The target is the U6 snRNA-associated Sm-like protein LSm3, from fungi.

Target sequence: MAESSVARPFDLIKLNLDEMVQVKLRGNRELVGKLHAYDQHMNMVLGNVTESVTVIDVDLLNHQATGANVVKRNIEMLFVRGDGVILVSPCAHPHDG

Starting minibinder sequence: SNIVIKMSYDRFRAMVSVLLNALRQAVEGGKAEEAKSILYFMLRAIEKARGLSPEQKAELVRQIRKRIRQLKKDPNAKIDIDELERIINQ

Predicted structure:
Amino acid sequence: MAESSVARPFDLIKLNLDEMVQVKLRGNRELVGKLHAYDQHMNMVLGNVTESVTVIDVDLLNHQATGANVVKRNIEMLFVRGDGVILVSPCAHPHDG
Amino acid sequence: SNIVIKMSYDRFRAMVSVLLNALRQAVEGGKAEEAKSILYFMLRAIEKARGLSPEQKAELVRQIRKRIRQLKKDPNAKIDIDELERIINQ
């Protein structure tokens, strides 16, 4: 039984189009946006995207994290390559802004 | 091979524009398989779109074909465009 990579990112294949989703990517990147299209390889098109990148500051002398900063960008529409996707999940709070 | 898509025609046009920019970046980055994947994604999305007229679909395909012809002239292209042309024409 090969369970390690068995469709865990798409165990939520019942994601509803036009709803907000959270997408975790490699590189401490996270996207929140409206799901417009996707395929079986997790290639996606998202709209009204907020991208958050967490940047970890490291003290070079002692190799300790000294802080973390989140850099955010808004993107009207974004193609997401499936090979960079770690996890896709529904977003519970699309409208409080 | 299968694609799930739901969007208005205006958003569909915006999507194609975004994907064509991603295609150009893959071509300029030497990423042949990524370029093919993006092209197939666009074409399947157009094929499966339920809210587009045949005329709208034809216009989108013409736009894609035009951009691929422009990529043949792109001095920064790092892959051979012939396969992309083959895909869009057949």

Nothing here has been measured in an assay: all structures and effects on binding are computed predictions.

The first substitution, M15F, appears to impair predicted binding relative to the starting design. Met15, in the binder's first helix, rests against Val45 on a strand of the target. With phenylalanine there, the binder can no longer be placed reliably on the target. A plausible reading is that flexible methionine fits a space that a rigid ring does not. The starting design remains the running best.

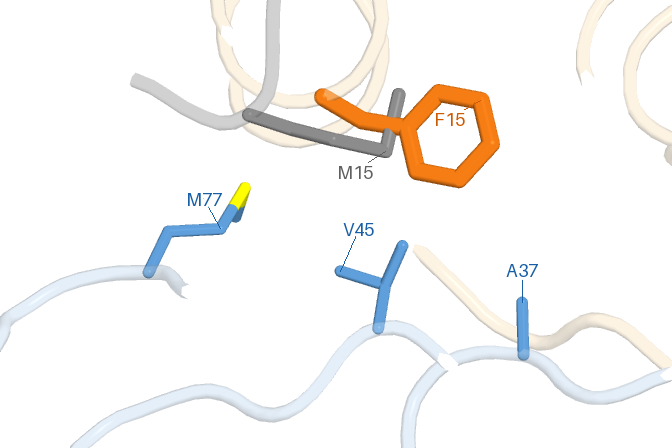
M15F beside target Ala37, Val45 and Met77, with the old side chain in gray, the new one in orange and target residues in blue. Dashes in these pictures mark polar contacts in a single prediction; the text goes by what most predictions agree on, which may be fewer bonds.

Following K6N and F41V together, the modelled complex is far less stable. Binder Lys6 lies against target Leu17 and shares a backbone hydrogen bond with target His36, while Phe41, in the binder's second helix, spreads across target Ala37, Asp39, Asn43, Val45 and Phe79. The variant has no well-defined binding mode and is discarded. Valine is probably too short to cover that patch, although the effects of the two substitutions cannot be separated.

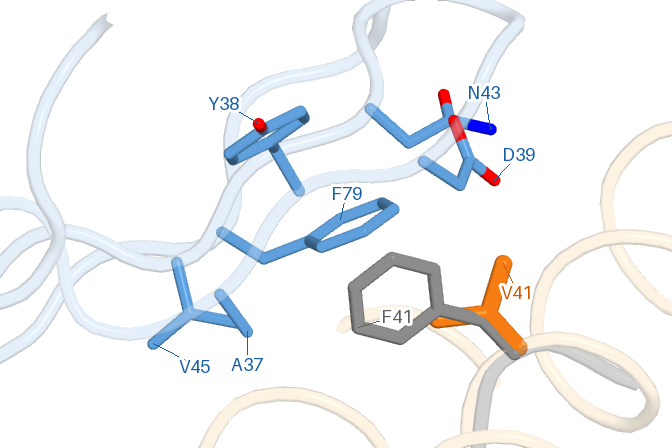
F41V, laid onto the earlier design's pose, with target Ala37, Asp39, Asn43, Val45 and Phe79.

If we introduce N2E, predicted binding stays about the same. Asn2, in the binder's N-terminal loop, only grazes target Asp39 and Gln40. The longer glutamate settles against Gln40, but this peripheral contact brings no evident benefit, and asparagine is retained.

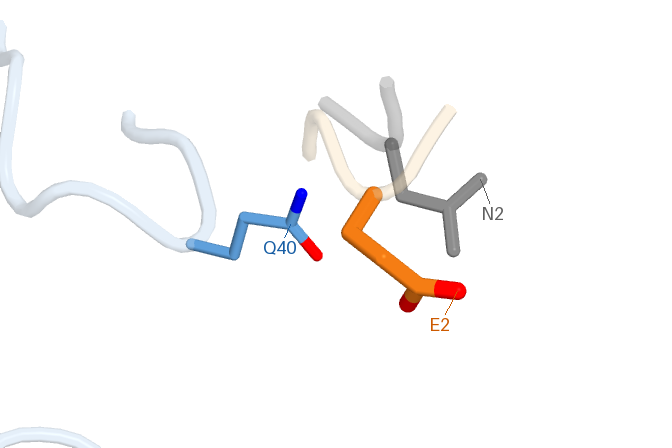
N2E beside target Gln40.

With S1Q, computed binding holds steady. The binder's first residue merely brushes target Gln40, whether it is serine or glutamine. Elsewhere, binder Leu19 gains contact with target Val45 and binder Lys6 loses contact with target Leu17. Exchanging one polar residue for another at the chain end seems to matter little, and the substitution is not kept.

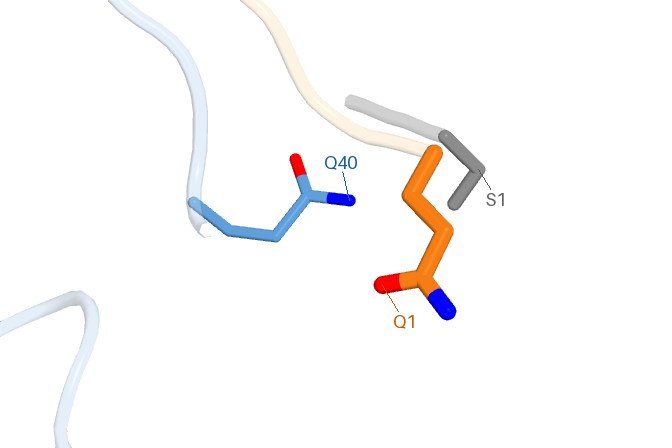
S1Q beside target Gln40.

After F41T, the binder is predicted to hold the target far more loosely than the running best does. No dependable arrangement of the complex remains, and here the loss belongs to binder position 41 alone. Threonine is small, branched and partly polar, so it presumably cannot replace a ring that reaches from target Ala37 and Asp39 to Val45 and Phe79. Phenylalanine stays.

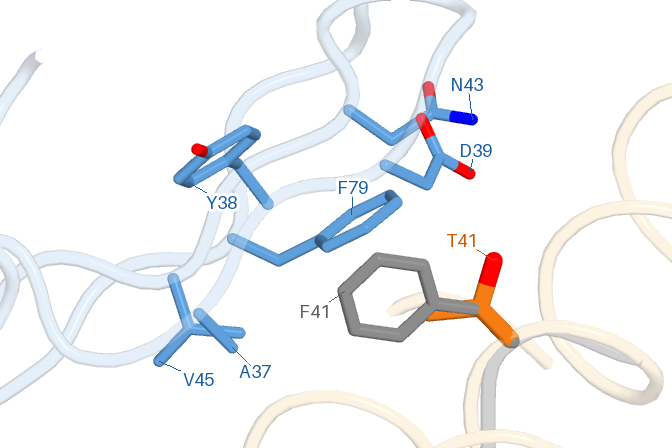
F41T, laid onto the earlier design's pose, with target Ala37, Asp39, Asn43, Val45 and Phe79.

A22E appears to improve predicted binding. Ala22, in the binder's first helix, scarcely reaches target Phe79, whereas glutamate lies against it. No salt bridge appears, so the gain may come from the methylene groups of the longer side chain covering part of the aromatic ring, leaving the charged tip free to face water. This variant becomes the running best.

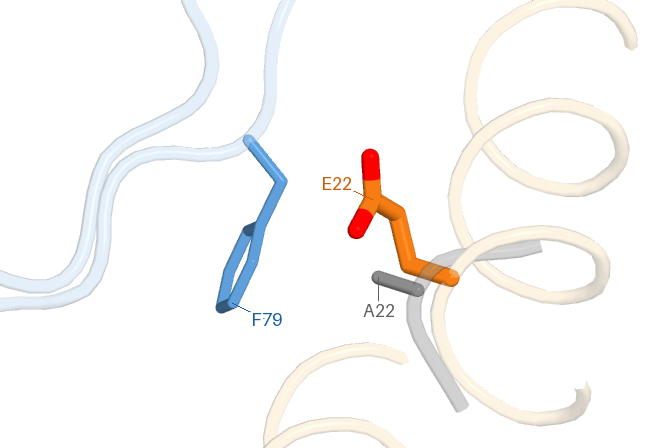
A22E beside target Phe79.

Following M7H, the complex is computed to be far less stable. Met7, in the loop after the binder's strand, leans on target His36, while histidine finds no lasting partner. The strand also loosens: binder Ile3 leaves target Asp39, and binder Val4 loses both its packing and its backbone hydrogen bond with target Tyr38. A new salt bridge from binder Arg11 to target Asp18 and a contact from binder Leu19 to target Val45 do not compensate. Methionine may therefore help to seat the strand, and it is retained.

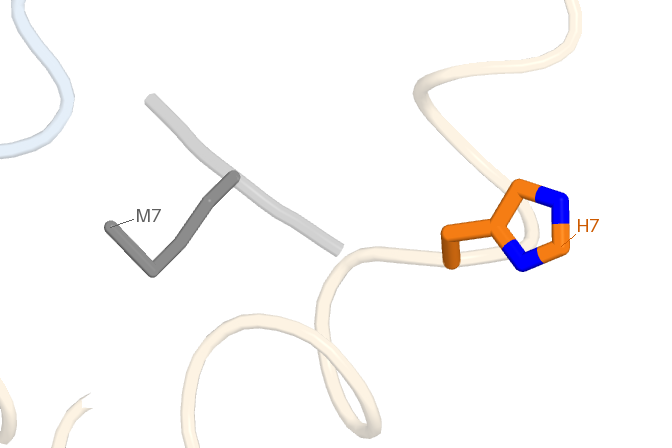
M7H, with the old binder laid onto the new pose and no target residue close enough to be drawn.

If we introduce V4I and F41D together, we see far looser predicted binding. Binder Val4 touches target Leu17 and pairs with the backbone of target Tyr38, a residue that binder Phe41 also contacts in the running best. The variant cannot be positioned with any certainty and is dropped. Isoleucine is a conservative replacement, whereas aspartate removes the ring and would bring negative charge near target Asp39. F41D is thus the likelier cause, though it is not tested alone.

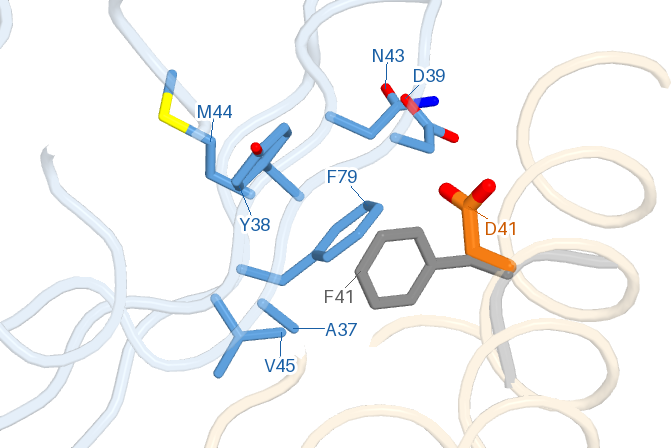
F41D, laid onto the earlier design's pose, with target residues including Tyr38, Asp39, Val45 and Phe79.

With M15Y, modelled binding drops sharply. Binder Met15 had rested on target Val45, and its replacement leaves no trustworthy picture of the interface. Tyrosine shares the rigid ring of phenylalanine and adds a hydroxyl that is costly to bury without a partner, which may explain the heavy loss. The running best is unchanged.

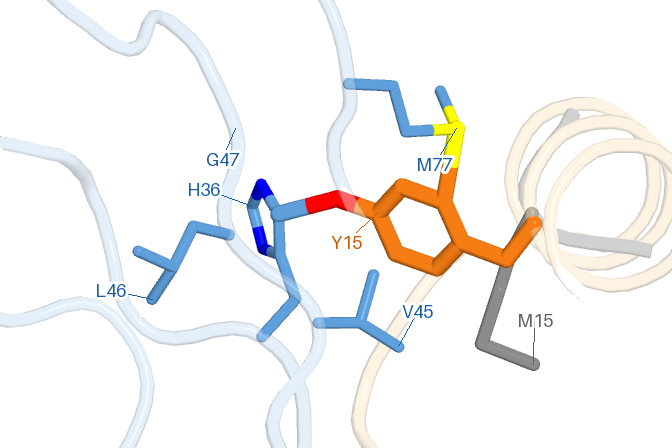
M15Y among target His36, Val45, Leu46, Gly47 and Met77.

After F41K, the binder is expected to grip the target far more weakly than the running best does. Lysine could in principle pair with target Asp39, but no settled complex emerges to support such a bridge, and the variant is set aside. The patch around target Val45 and Phe79 seems to need a broad nonpolar face, which a slender, charged chain cannot offer.

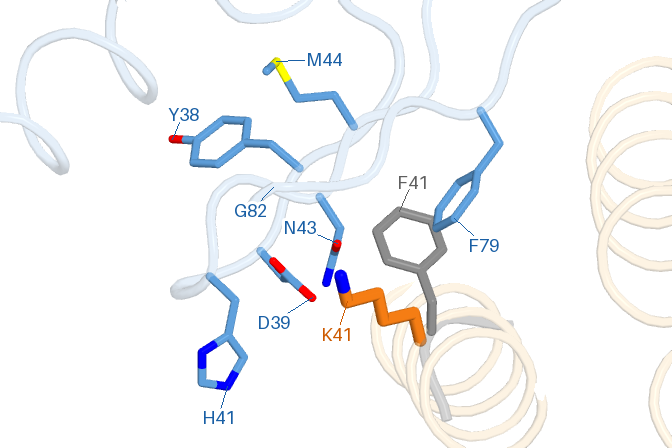
F41K, laid onto the earlier design's pose, with target residues including Tyr38, Asp39, Asn43 and Phe79.

N2H appears to have no appreciable effect on predicted binding. In the running best, binder Asn2 sits against target Gln40, and histidine instead forms a backbone hydrogen bond with that residue. Such a bond requires no particular side chain. Together with N2E, this suggests a tolerant position, and Asn2 stays.

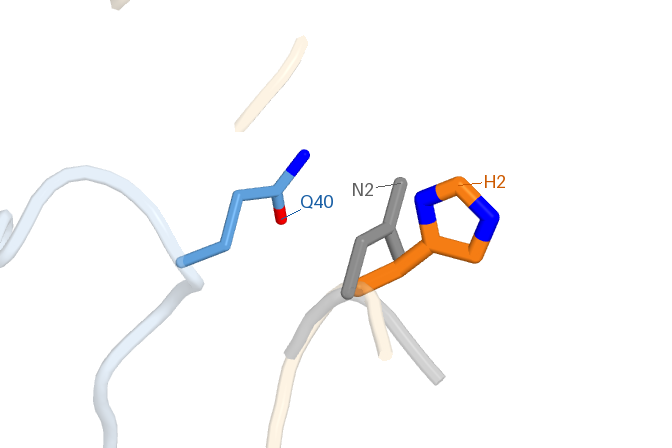
N2H beside target Gln40.

Following K6Q and F41I, the predicted complex is far less stable and its geometry is unresolved. In the running best, binder Lys6 forms a salt bridge with target Asp18 alongside its contacts with target Leu17 and His36, and neutral glutamine cannot supply that charge. Isoleucine keeps binder position 41 hydrophobic but lacks the reach and flat face of phenylalanine. Either change may contribute, and neither is carried forward.

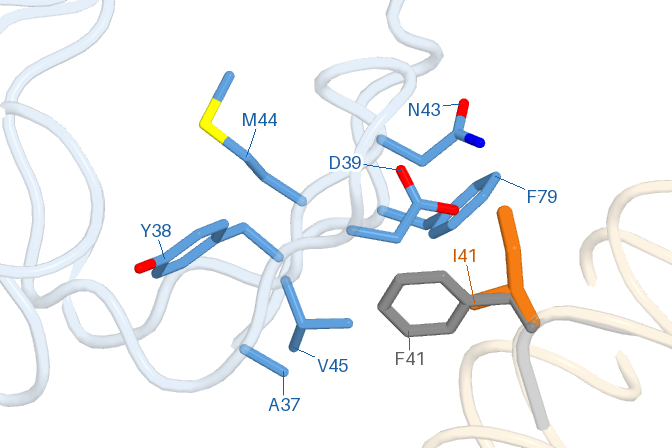
F41I, laid onto the earlier design's pose, with target residues including Ala37, Asp39, Val45 and Phe79.

If we introduce W at binder position 15 (M15W), computed binding becomes much looser. The methionine that meets target Val45 gives way to the bulkiest side chain, and again no reliable placement is found. Phenylalanine, tyrosine and tryptophan all fare worse here, which points to limited room that hydrophobicity alone cannot overcome. Met15 is kept.

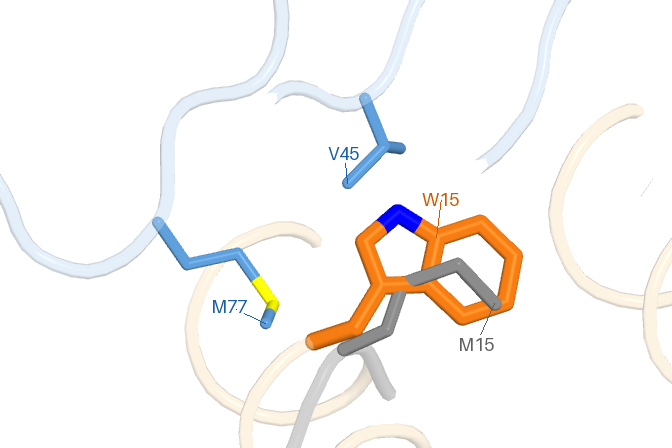
M15W beside target Val45 and Met77.

With L60F, predicted binding rises. Position 60 lies in the binder's third helix, and neither leucine nor phenylalanine makes persistent contact with the target. A salt bridge appears elsewhere, between binder Arg11 and target Asp18. The larger residue might adjust how the binder's helices fit together, but its contacts do not explain the gain. L60F joins A22E in the running best.

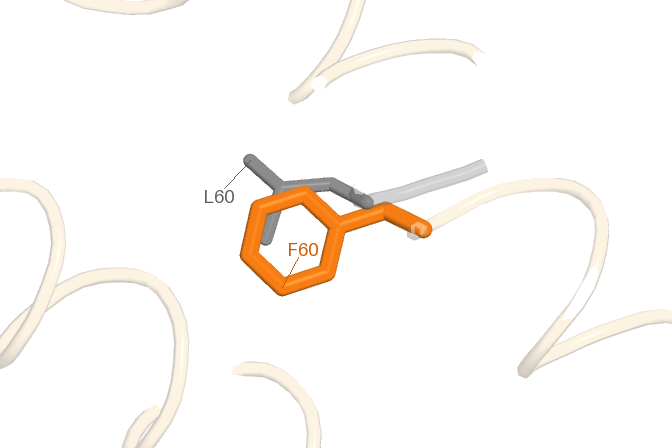
L60F, with no target residue close enough to be drawn.

After V4S and D10K, the binder is predicted to hold the target more tightly than the running best does. Binder Ser4 keeps valine's contacts with target Leu17 and Tyr38, including the backbone hydrogen bond, while position 10, in the binder's first helix, has no regular target partner before or after. Binder Asn2 gains a backbone hydrogen bond with target Gln40, and the bridge from binder Arg11 to target Asp18 is lost. Serine may let the strand settle differently, or lysine may improve the overall charge balance, but neither can be credited alone. Both are carried forward.

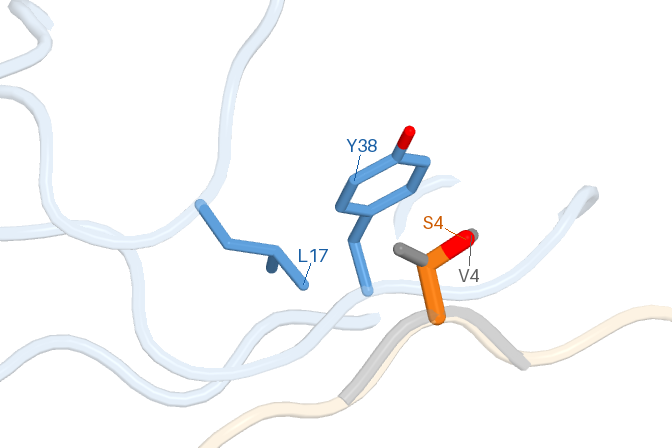
V4S beside target Leu17 and Tyr38.

The pair I3K and E22K appears to impair predicted binding severely. Binder Lys22 still lies against target Phe79, but binder Lys3 loses the contact that isoleucine made with target Asp39, despite its complementary charge. The binder shifts: its Asn2 and Ser4 lose their backbone hydrogen bonds to target Gln40 and Tyr38, and Ser4 no longer rests on Tyr38. New contacts from binder Leu19 to target Val45 and from binder Phe41 to target Met44 do not make up for this. Because the losses cluster in the strand, removal of the strand-favoring isoleucine is a reasonable suspect, although the charge reversal at position 22 may also count. Neither is kept.

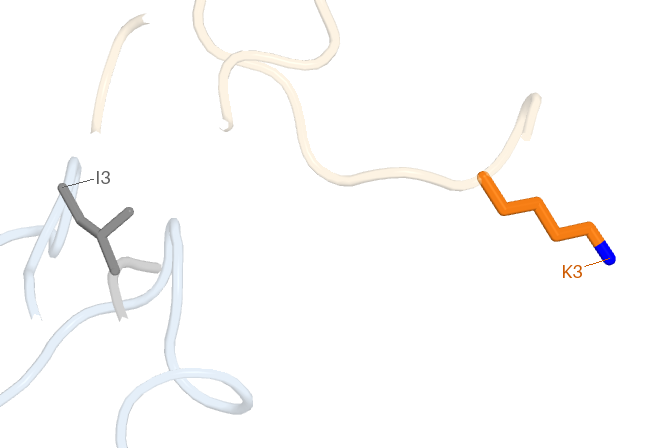
I3K, with the old binder laid onto the new pose and no target residue close enough to be drawn.

The best design overall carries V4S, D10K, A22E and L60F. It is predicted to bind far better than the starting design, and its interface is modelled with confidence.

Final sequence: SNISIKMSYKRFRAMVSVLLNELRQAVEGGKAEEAKSILYFMLRAIEKARGLSPEQKAEFVRQIRKRIRQLKKDPNAKIDIDELERIINQ

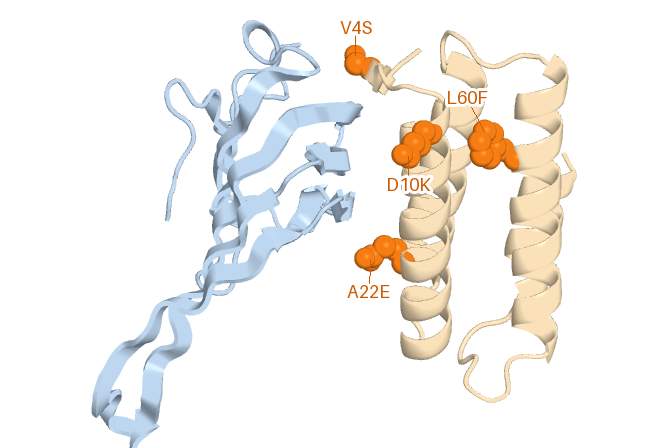
The whole final complex, with the target in pale blue, the binder in pale orange and the side chains changed by V4S, D10K, A22E and L60F as orange spheres.

The predictions favor a binder that pairs a short strand with the target's backbone at His36 and Tyr38, extending to Gln40. On the binder, this region is served by Ile3 and Ile5, by a residue at position 4 that preserves the backbone pairing, as valine and serine both do, and by Lys6 near target Asp18. Binder Met7 and Arg11 lie against target His36. Variants that undo the pairing with target Tyr38 fare much worse even when they gain contacts elsewhere, whereas binder positions 1 and 2 tolerate the polar replacements tried.

The predictions also favor helices that cover target Val45, Met77 and Phe79 with side chains of matching shape. The clearest preferences on the binder are an aromatic Phe41, a flexible Met15 and a residue at position 22 long enough to reach target Phe79, as glutamate is. Binder Ala14, Val18, Leu19 and Ile38 complete this nonpolar face, and binder Glu34 pairs with target Arg81, although none of these is varied. Away from the interface, phenylalanine is preferred to leucine at binder position 60. The changes to avoid in the binder are small or charged residues at 41, aromatic rings at 15, histidine at 7, and lysines introduced together at 3 and 22.